# Editing a nanobody against a BadM/Rrf2 family regulator

The target is a BadM/Rrf2 family transcriptional regulator from Alphaproteobacteria.

Target sequence: MKRNSRLSLALHTLSHMAGDPSKTRTSADIANHAGTNPVVVRRVLGKLREAGMLTSEKGHAGGWKLARAPETITLADVYLALDESLIATETDNPVSSCSVENALHHRVTGVMRDIEQSLIERLGETTLSDVRGH

Starting nanobody, numbered sequentially along the chain: QVQLQESGGGLVQAGGSLRLSCAASGSLDNILRMGWYRQAPGKQRELVAAILGAGLKIYANSVKGRFTISRDNAANTVYLQMNSLKPEDTAVYYCNVRLKKDPYSGEDYWGQGTQVTVSS

Modelled complex:
Amino acid sequence: MKRNSRLSLALHTLSHMAGDPSKTRTSADIANHAGTNPVVVRRVLGKLREAGMLTSEKGHAGGWKLARAPETITLADVYLALDESLIATETDNPVSSCSVENALHHRVTGVMRDIEQSLIERLGETTLSDVRGH
Amino acid sequence: QVQLQESGGGLVQAGGSLRLSCAASGSLDNILRMGWYRQAPGKQRELVAAILGAGLKIYANSVKGRFTISRDNAANTVYLQMNSLKPEDTAVYYCNVRLKKDPYSGEDYWGQGTQVTVSS
Repeated sequence: MKRNSRLSLALHTLSHMAGDPSKTRTSADIANHAGTNPVVVRRVLGKLREAGMLTSEKGHAGGWKLARAPETITLADVYLALDESLIATETDNPVSSCSVENALHHRVTGVMRDIEQSLIERLGETTLSDVRGH
Repeated sequence: QVQLQESGGGLVQAGGSLRLSCAASGSLDNILRMGWYRQAPGKQRELVAAILGAGLKIYANSVKGRFTISRDNAANTVYLQMNSLKPEDTAVYYCNVRLKKDPYSGEDYWGQGTQVTVSS
């Protein structure tokens, strides 16, 4: 798993929001706390907003907050909303006329898809209420 | 106390469509997921499709693009639209609801199953 991934930023930010759900946080404050920049924060949190987990307001008093109760948001919801697979499962057209190479590619791809399914199931066991920050 | 009632299974020709529904009743607080699993003879039960707590959807790779899951939250009913059915989709389909039980864990509830048979 990549260090400082978009998933890591999202989960860290959401866990803090779950600890104080009524508090609005600006992109700048979130970026400062997470050691990143506001553009990255807006990109990541924008995906969570599109999925219905966050709301945002523009302007002077604007910022981000949870759109749903923390107990209704699983870590699998967050993972899927970011649409960035941790497991390489993309398949090209056959890349070779070699039947052995194509059969091996098919088997490895199948294993990676099984692993991603297991990851999603495991993440689905945990809600933001379980991991809320203080 | 959760009760699940499935309907919509049956016999269909390859390339055809079926729609499954599952009505959930009882104490349905803190749903982690609702969805469908299936089990063919001699095989383990496998996930087909599910809707997670915040509404995000997952699909088994073998059904992506052919099956669509949806939920009516007011009625606590989940639907599975199955299009372009293949003989390999033949299985008993089980409705599943997983409810939060303890931190980091949940408890599964299952329907009685409905047979889907796809003839070639």

All structures and binding effects here are computed rather than measured, and they may be mistaken.

## Design 1: G53→S

Given G53→S, predicted binding to the target drops sharply. In the parent sequence, G53 lies in the binder's CDR2 loop and hydrogen-bonds through its backbone to target R68. The serine variant cannot be placed reliably on the target, so its contacts are unknown. Glycine allows unusual backbone angles and tight spacing, which this version of the loop may need. The edit is dropped.

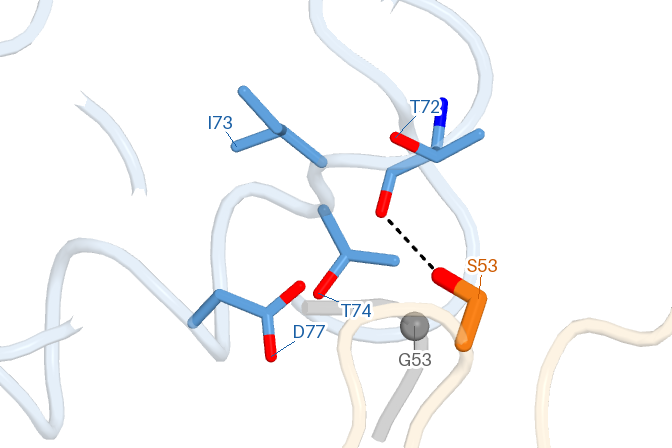
G53→S is shown with target T72, I73, T74 and D77, the old residue in gray, the new one in orange and the target in blue. The close-ups each come from a single predicted structure, whose polar contacts are dashed; the description keeps to bonds found in a majority of the models.

## Design 2: A54→I and Y104→N

Set against the parent sequence, the variant with A54→I and Y104→N is predicted to bind far less well. Binder A54, in CDR2, nestles among target M53, R68, I73 and D77, and its backbone hydrogen-bonds to T72 and D77. Binder Y104, in CDR3, rests against target T126 and D130 and hydrogen-bonds with the latter. No dependable complex emerges for the variant. Isoleucine may crowd the first site, and asparagine may cover too little of the second, but the effects cannot be separated. Neither edit is kept.

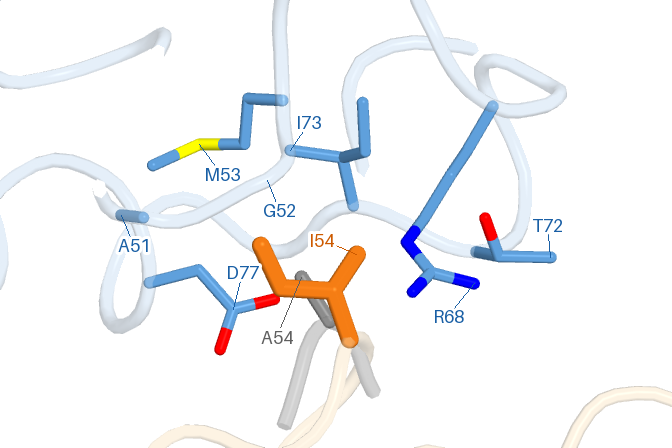
A54→I is shown with target M53, R68, T72, I73 and D77.

## Design 3: L56→I and P103→N

According to the prediction, L56→I and P103→N make the binder much worse at holding the target. Binder L56, in CDR2, lies against target D77 and L80, with a backbone hydrogen bond to D77. P103, in CDR3, only grazes target D130. The variant's placement is uncertain. Isoleucine branches next to the backbone, and removing proline loosens a loop, so either edit might disturb loop shape. The parent sequence stands.

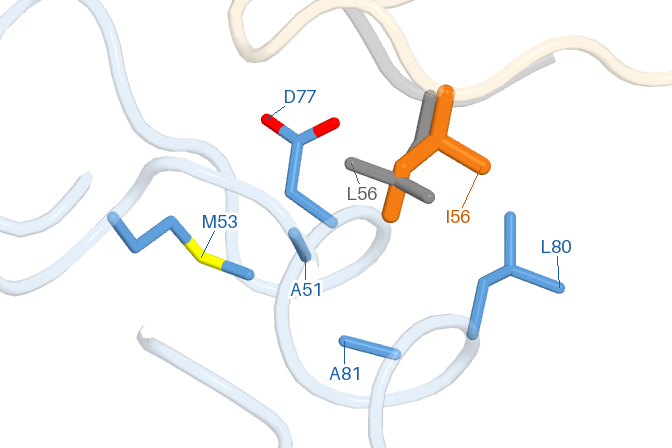
L56→I is shown with target M53, D77, L80 and A81.

## Design 4: L32→Q and L52→R

Introduced into this binder, L32→Q and L52→R are a large setback for predicted binding. Binder L32, in CDR1, lightly brushes target T74, G124, E125 and T127, while L52, in CDR2, sits against target A76 and D77. The variant has no convincing fit. Although arginine could in principle pair with D77, burying its long, charged side chain may cost more than it returns. Both edits are discarded.

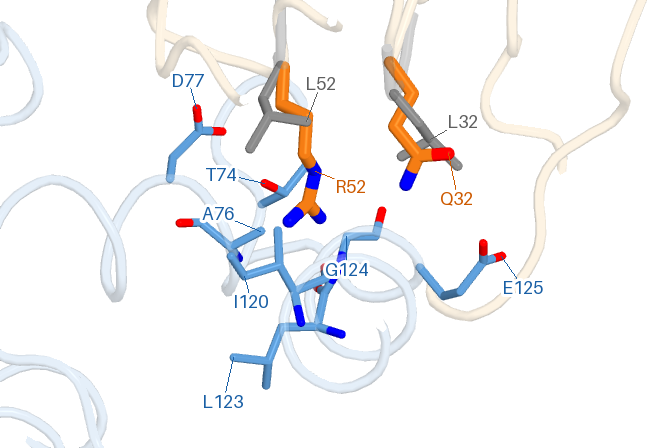
L52→R and L32→Q are laid onto the parent's pose near target T74, A76, D77, G124 and E125.

## Design 5: L56→R and S105→Y

With L56→R and S105→Y, modelled binding falls far short of the parent sequence. The first edit puts a charge where binder L56 meets the hydrophobic target L80. The second puts a large ring in CDR3, where S105 skims target E125. Either could be disruptive, but without a trustworthy complex the cause remains open. Neither is carried forward.

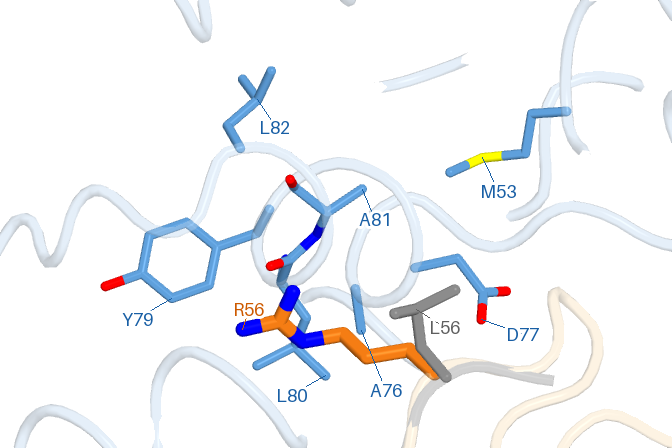
L56→R is laid onto the parent's pose near target M53, D77, L80 and A81.

## Design 6: G53→L and A54→E

Predicted affinity after G53→L and A54→E stands far below that of the parent sequence. The small original residues bring the CDR2 backbone within hydrogen-bonding reach of target R68, T72 and D77. The variant finds no clear position. Added bulk plausibly obstructs that close approach, and glutamate may also repel D77. The edits are dropped.

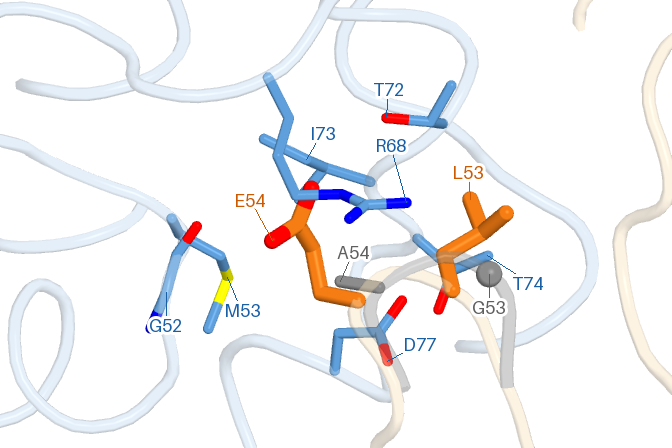
A54→E and G53→L are laid onto the parent's pose near target M53, R68, T72 and D77.

## Design 7: L52→F and A54→N

Given L52→F and A54→N, computed binding drops steeply. Both edits enlarge CDR2 residues that touch target D77, with L52 also meeting target A76 and A54 meeting target M53, R68 and I73. The new geometry is too uncertain to read. A polar amide may suit the snug alanine site poorly, although this pair isolates neither edit. The starting nanobody remains the parent sequence.

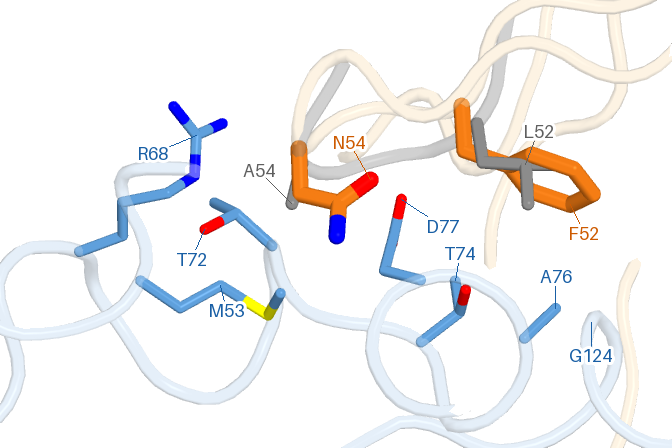
A54→N and L52→F are laid onto the parent's pose near target M53, R68, A76, D77 and G124.

## Design 8: L56→A

The L56→A variant is set against the parent sequence, and its predicted binding is superior. Like leucine, binder A56 touches target D77 and L80 and makes a backbone hydrogen bond to D77. These unchanged contacts do not explain the gain, though the smaller side chain may let the loop settle more easily. A56 enters the parent sequence.

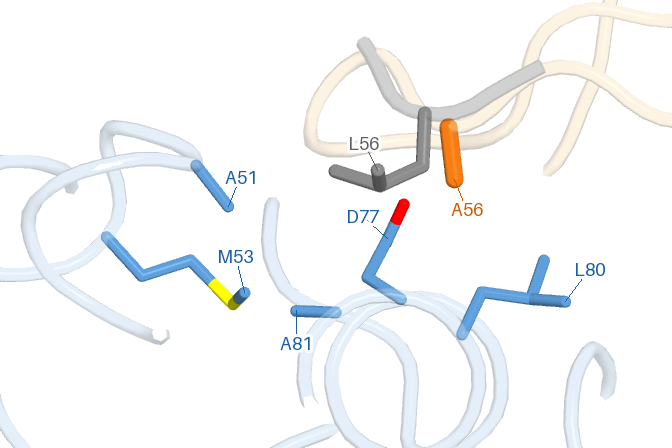
L56→A is shown with target M53, D77, L80 and A81.

## Design 9: A54→D

According to the prediction, A54→D makes the binder far worse at holding the target. No reliable arrangement replaces alanine's close fit against target M53, R68, I73 and D77. Because the edit is made alone, the loss belongs to binder position 54. Aspartate probably brings both excess bulk and a negative charge beside target D77, which nearby R68 apparently cannot offset. Alanine stays.

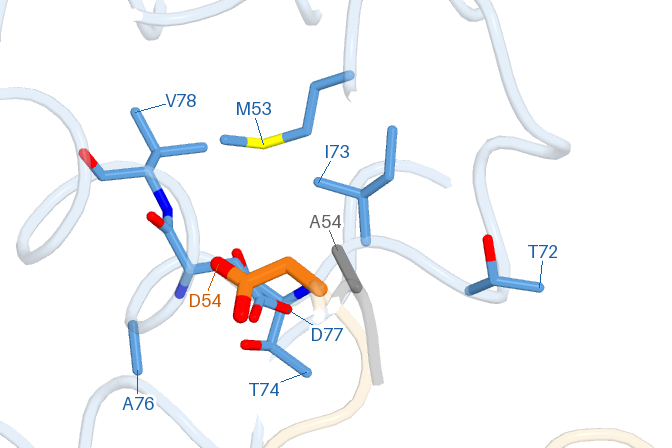
A54→D is laid onto the parent's pose near target M53, T72, I73 and D77.

## Design 10: N30→R and A54→K

Introduced together, N30→R and A54→K are a major setback for modelled binding. In CDR1, N30 has a glancing contact with target E71, whereas R30 finds no consistent partner. The binder also docks differently: K54 lies along target E125, hydrogen-bonds to its backbone and forms a salt bridge with target D130. Lysine seems not to fit the alanine site, and a new salt bridge need not repay the loss of the original arrangement. Neither edit is kept.

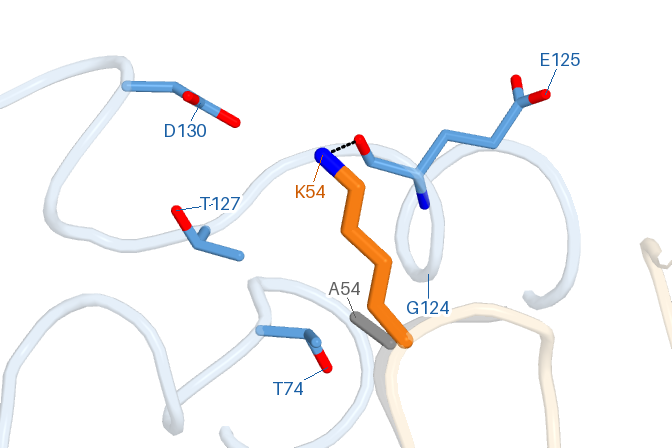
A54→K is shown near target E125, T127 and D130, with the old binder laid onto the new pose.

## Design 11: G53→N and K57→F

The variant with G53→N and K57→F is predicted to underperform the parent sequence by a wide margin. Binder G53 supplies a backbone hydrogen bond to target R68, while K57, also in CDR2, has no lasting contact with the target. The variant's binding mode is unresolved. Asparagine may crowd the loop, or phenylalanine may alter it indirectly. The parent sequence is unchanged.

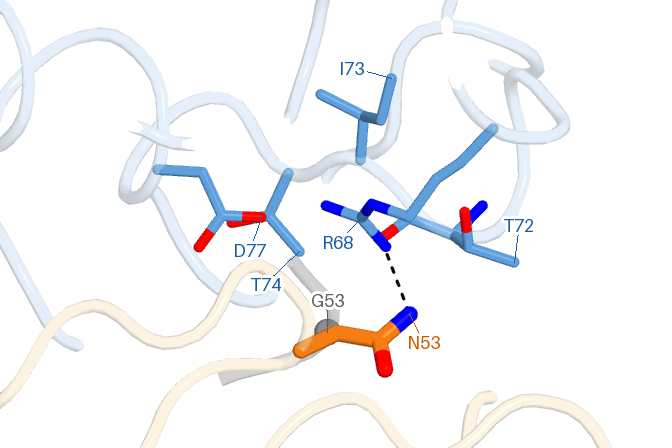
G53→N is shown with target R68, T72, I73, T74 and D77.

## Design 12: I58→L and Y104→W

Expected affinity after I58→L and Y104→W stands below that of the parent sequence. In CDR2, L58 keeps isoleucine's contact with target I120 but loses target L80. In CDR3, W104 meets target T126 and V131 but lacks the hydrogen bonds that Y104 makes with target D130. Binder K100 also parts from target T127. The missing hydrogen bonds are a plausible cause, though neither edit is tested alone. Both are set aside.

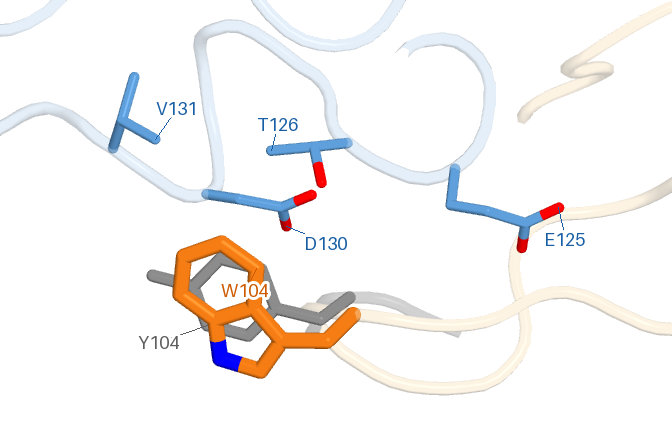
Y104→W is shown with target E125, T126, D130 and V131.

## Design 13: G53→S and A56→M

Given G53→S and A56→M, predicted binding rises. Binder S53 retains the backbone hydrogen bond to target R68, and now also touches target T72 and hydrogen-bonds to its backbone. M56 preserves alanine's contacts and reaches farther, to target M53 and A81. Binder L52 regains contact with target D77.

Flexible, unbranched methionine may follow this hydrophobic patch particularly well. The same serine is strongly unfavorable alongside L56 in design 1, so its effect appears to depend on position 56. Both edits enter the parent sequence, and the credit belongs to the pair.

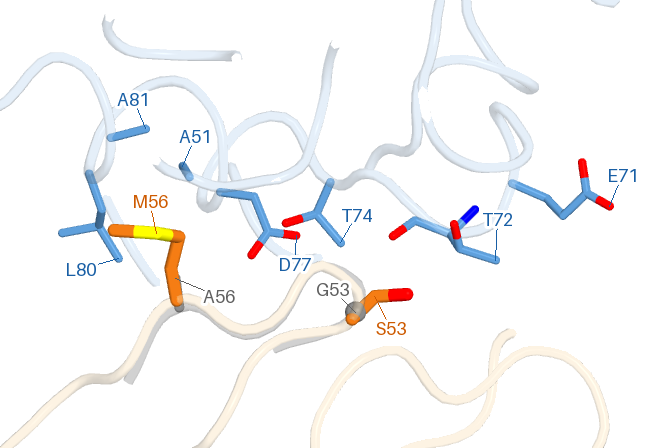
A56→M and G53→S are shown with target T72, D77, L80 and A81.

## Design 14: M56→F and I58→T

Compared with the parent sequence, the variant with M56→F and I58→T shows far inferior computed binding. Binder M56 spans target M53, D77, L80 and A81, and I58 meets target I120. The variant yields no credible complex. A rigid ring may not fit where methionine bends, and threonine offers I120 less hydrophobic surface. Both edits are discarded.

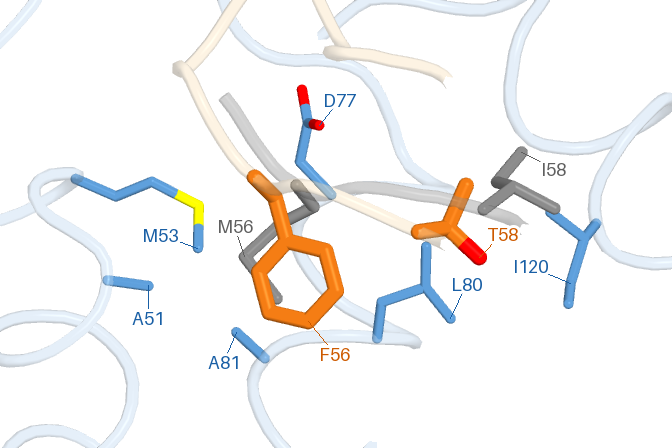
M56→F and I58→T are shown with target M53, D77, L80, A81 and I120.

## Design 15: S105→R and G106→N

The prediction is that S105→R and G106→N leave the binder much worse at holding the target. In CDR3, R105 loses serine's faint contact with target E125, and N106 merely brushes E125 where glycine makes a backbone hydrogen bond. Binder R98, K100 and Y104 lose their packing against target E125, T127 and T126, respectively. These spreading losses suggest a shifted loop, which a new salt bridge from binder R33 to target E121 does not offset. The parent sequence stands.

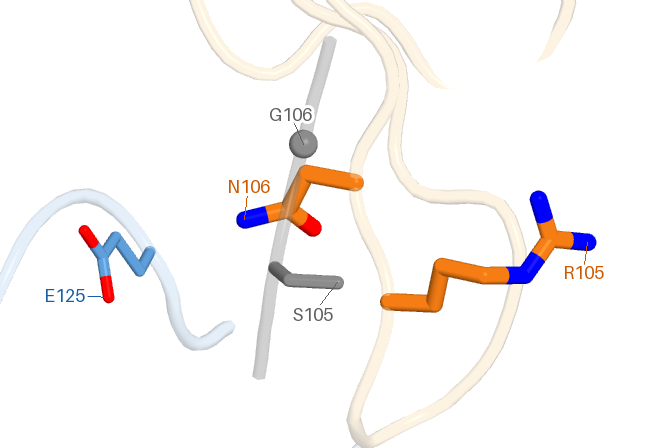
G106→N and S105→R are shown with target E125.

## Design 16: L52→F and I58→L

Introduced into this binder, L52→F and I58→L are an improvement for predicted binding. F52 keeps target A76, gives up D77 and reaches L80, I120 and G124, while binder L58 maintains the contact with I120. Elsewhere, binder R33 gains a salt bridge to target E121, framework Y37 hydrogen-bonds to E121, and framework L47 meets target Q117. Binder K100 loses contact with target T127.

The aromatic ring plausibly bridges hydrophobic surfaces on neighboring target helices, although its contribution is not isolated. Each edit also appears in a poorer variant (designs 7 and 12), so a pair's result need not describe its members. Both are kept.

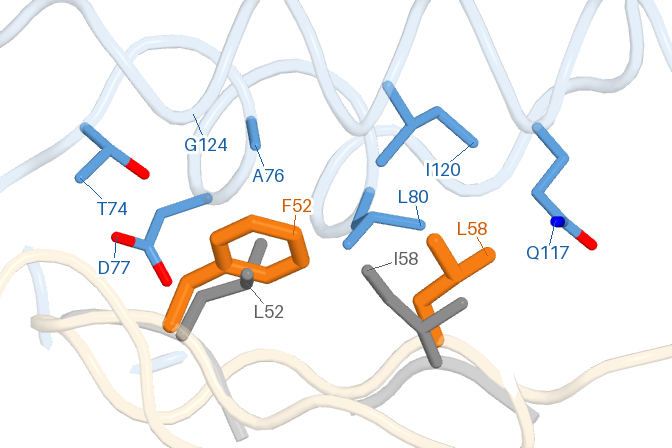
L52→F and I58→L are shown with target A76, L80, Q117, I120 and G124.

## The resulting sequence: L52→F, G53→S, L56→M and I58→L

Design 16 is the best overall and is predicted to bind far better than the starting nanobody, with a confidently modelled interface.

Final sequence: QVQLQESGGGLVQAGGSLRLSCAASGSLDNILRMGWYRQAPGKQRELVAAIFSAGMKLYANSVKGRFTISRDNAANTVYLQMNSLKPEDTAVYYCNVRLKKDPYSGEDYWGQGTQVTVSS

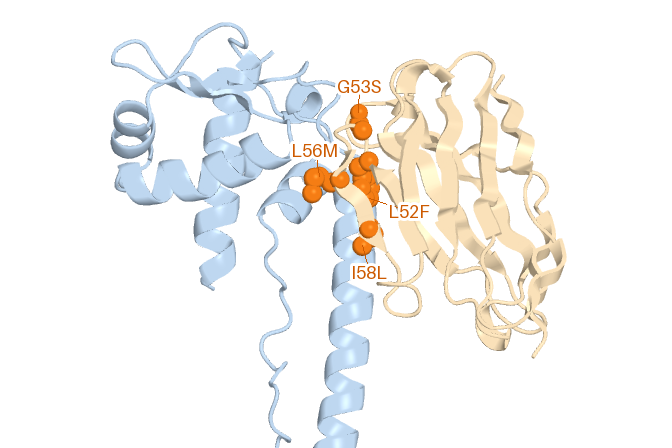
The whole final complex shows the target in pale blue, the binder in pale orange and the side chains that differ from the start as orange spheres.

## What the target asks of a binder

The predictions favor a CDR2 whose backbone lies close to target R68, T72 and D77. Binder position 54 is best left as alanine, since every variant with a larger residue there fares far worse, although only aspartate is tested alone. Position 53 favors a small residue, either glycine or, alongside M56, serine.

Around this center, the predictions favor hydrophobic side chains of particular shapes: an aromatic F52 against target A76, L80, I120 and G124, a flexible M56 against target L80 and A81, and an aliphatic residue at 58 against target I120. Variants with arginine at 52 or 56, isoleucine or phenylalanine at 56, or threonine at 58 all fare poorly, though each carries a second edit.

Polar contacts complete the modelled interface. Binder R33, R98 and K100 supply positive charges for target E121, E125 and D130, respectively, while binder Y37 and Y104 hydrogen-bond to E121 and D130. The predictions favor preserving these residues, keeping positions 105 and 106 small, and avoiding bulk or charge at position 54.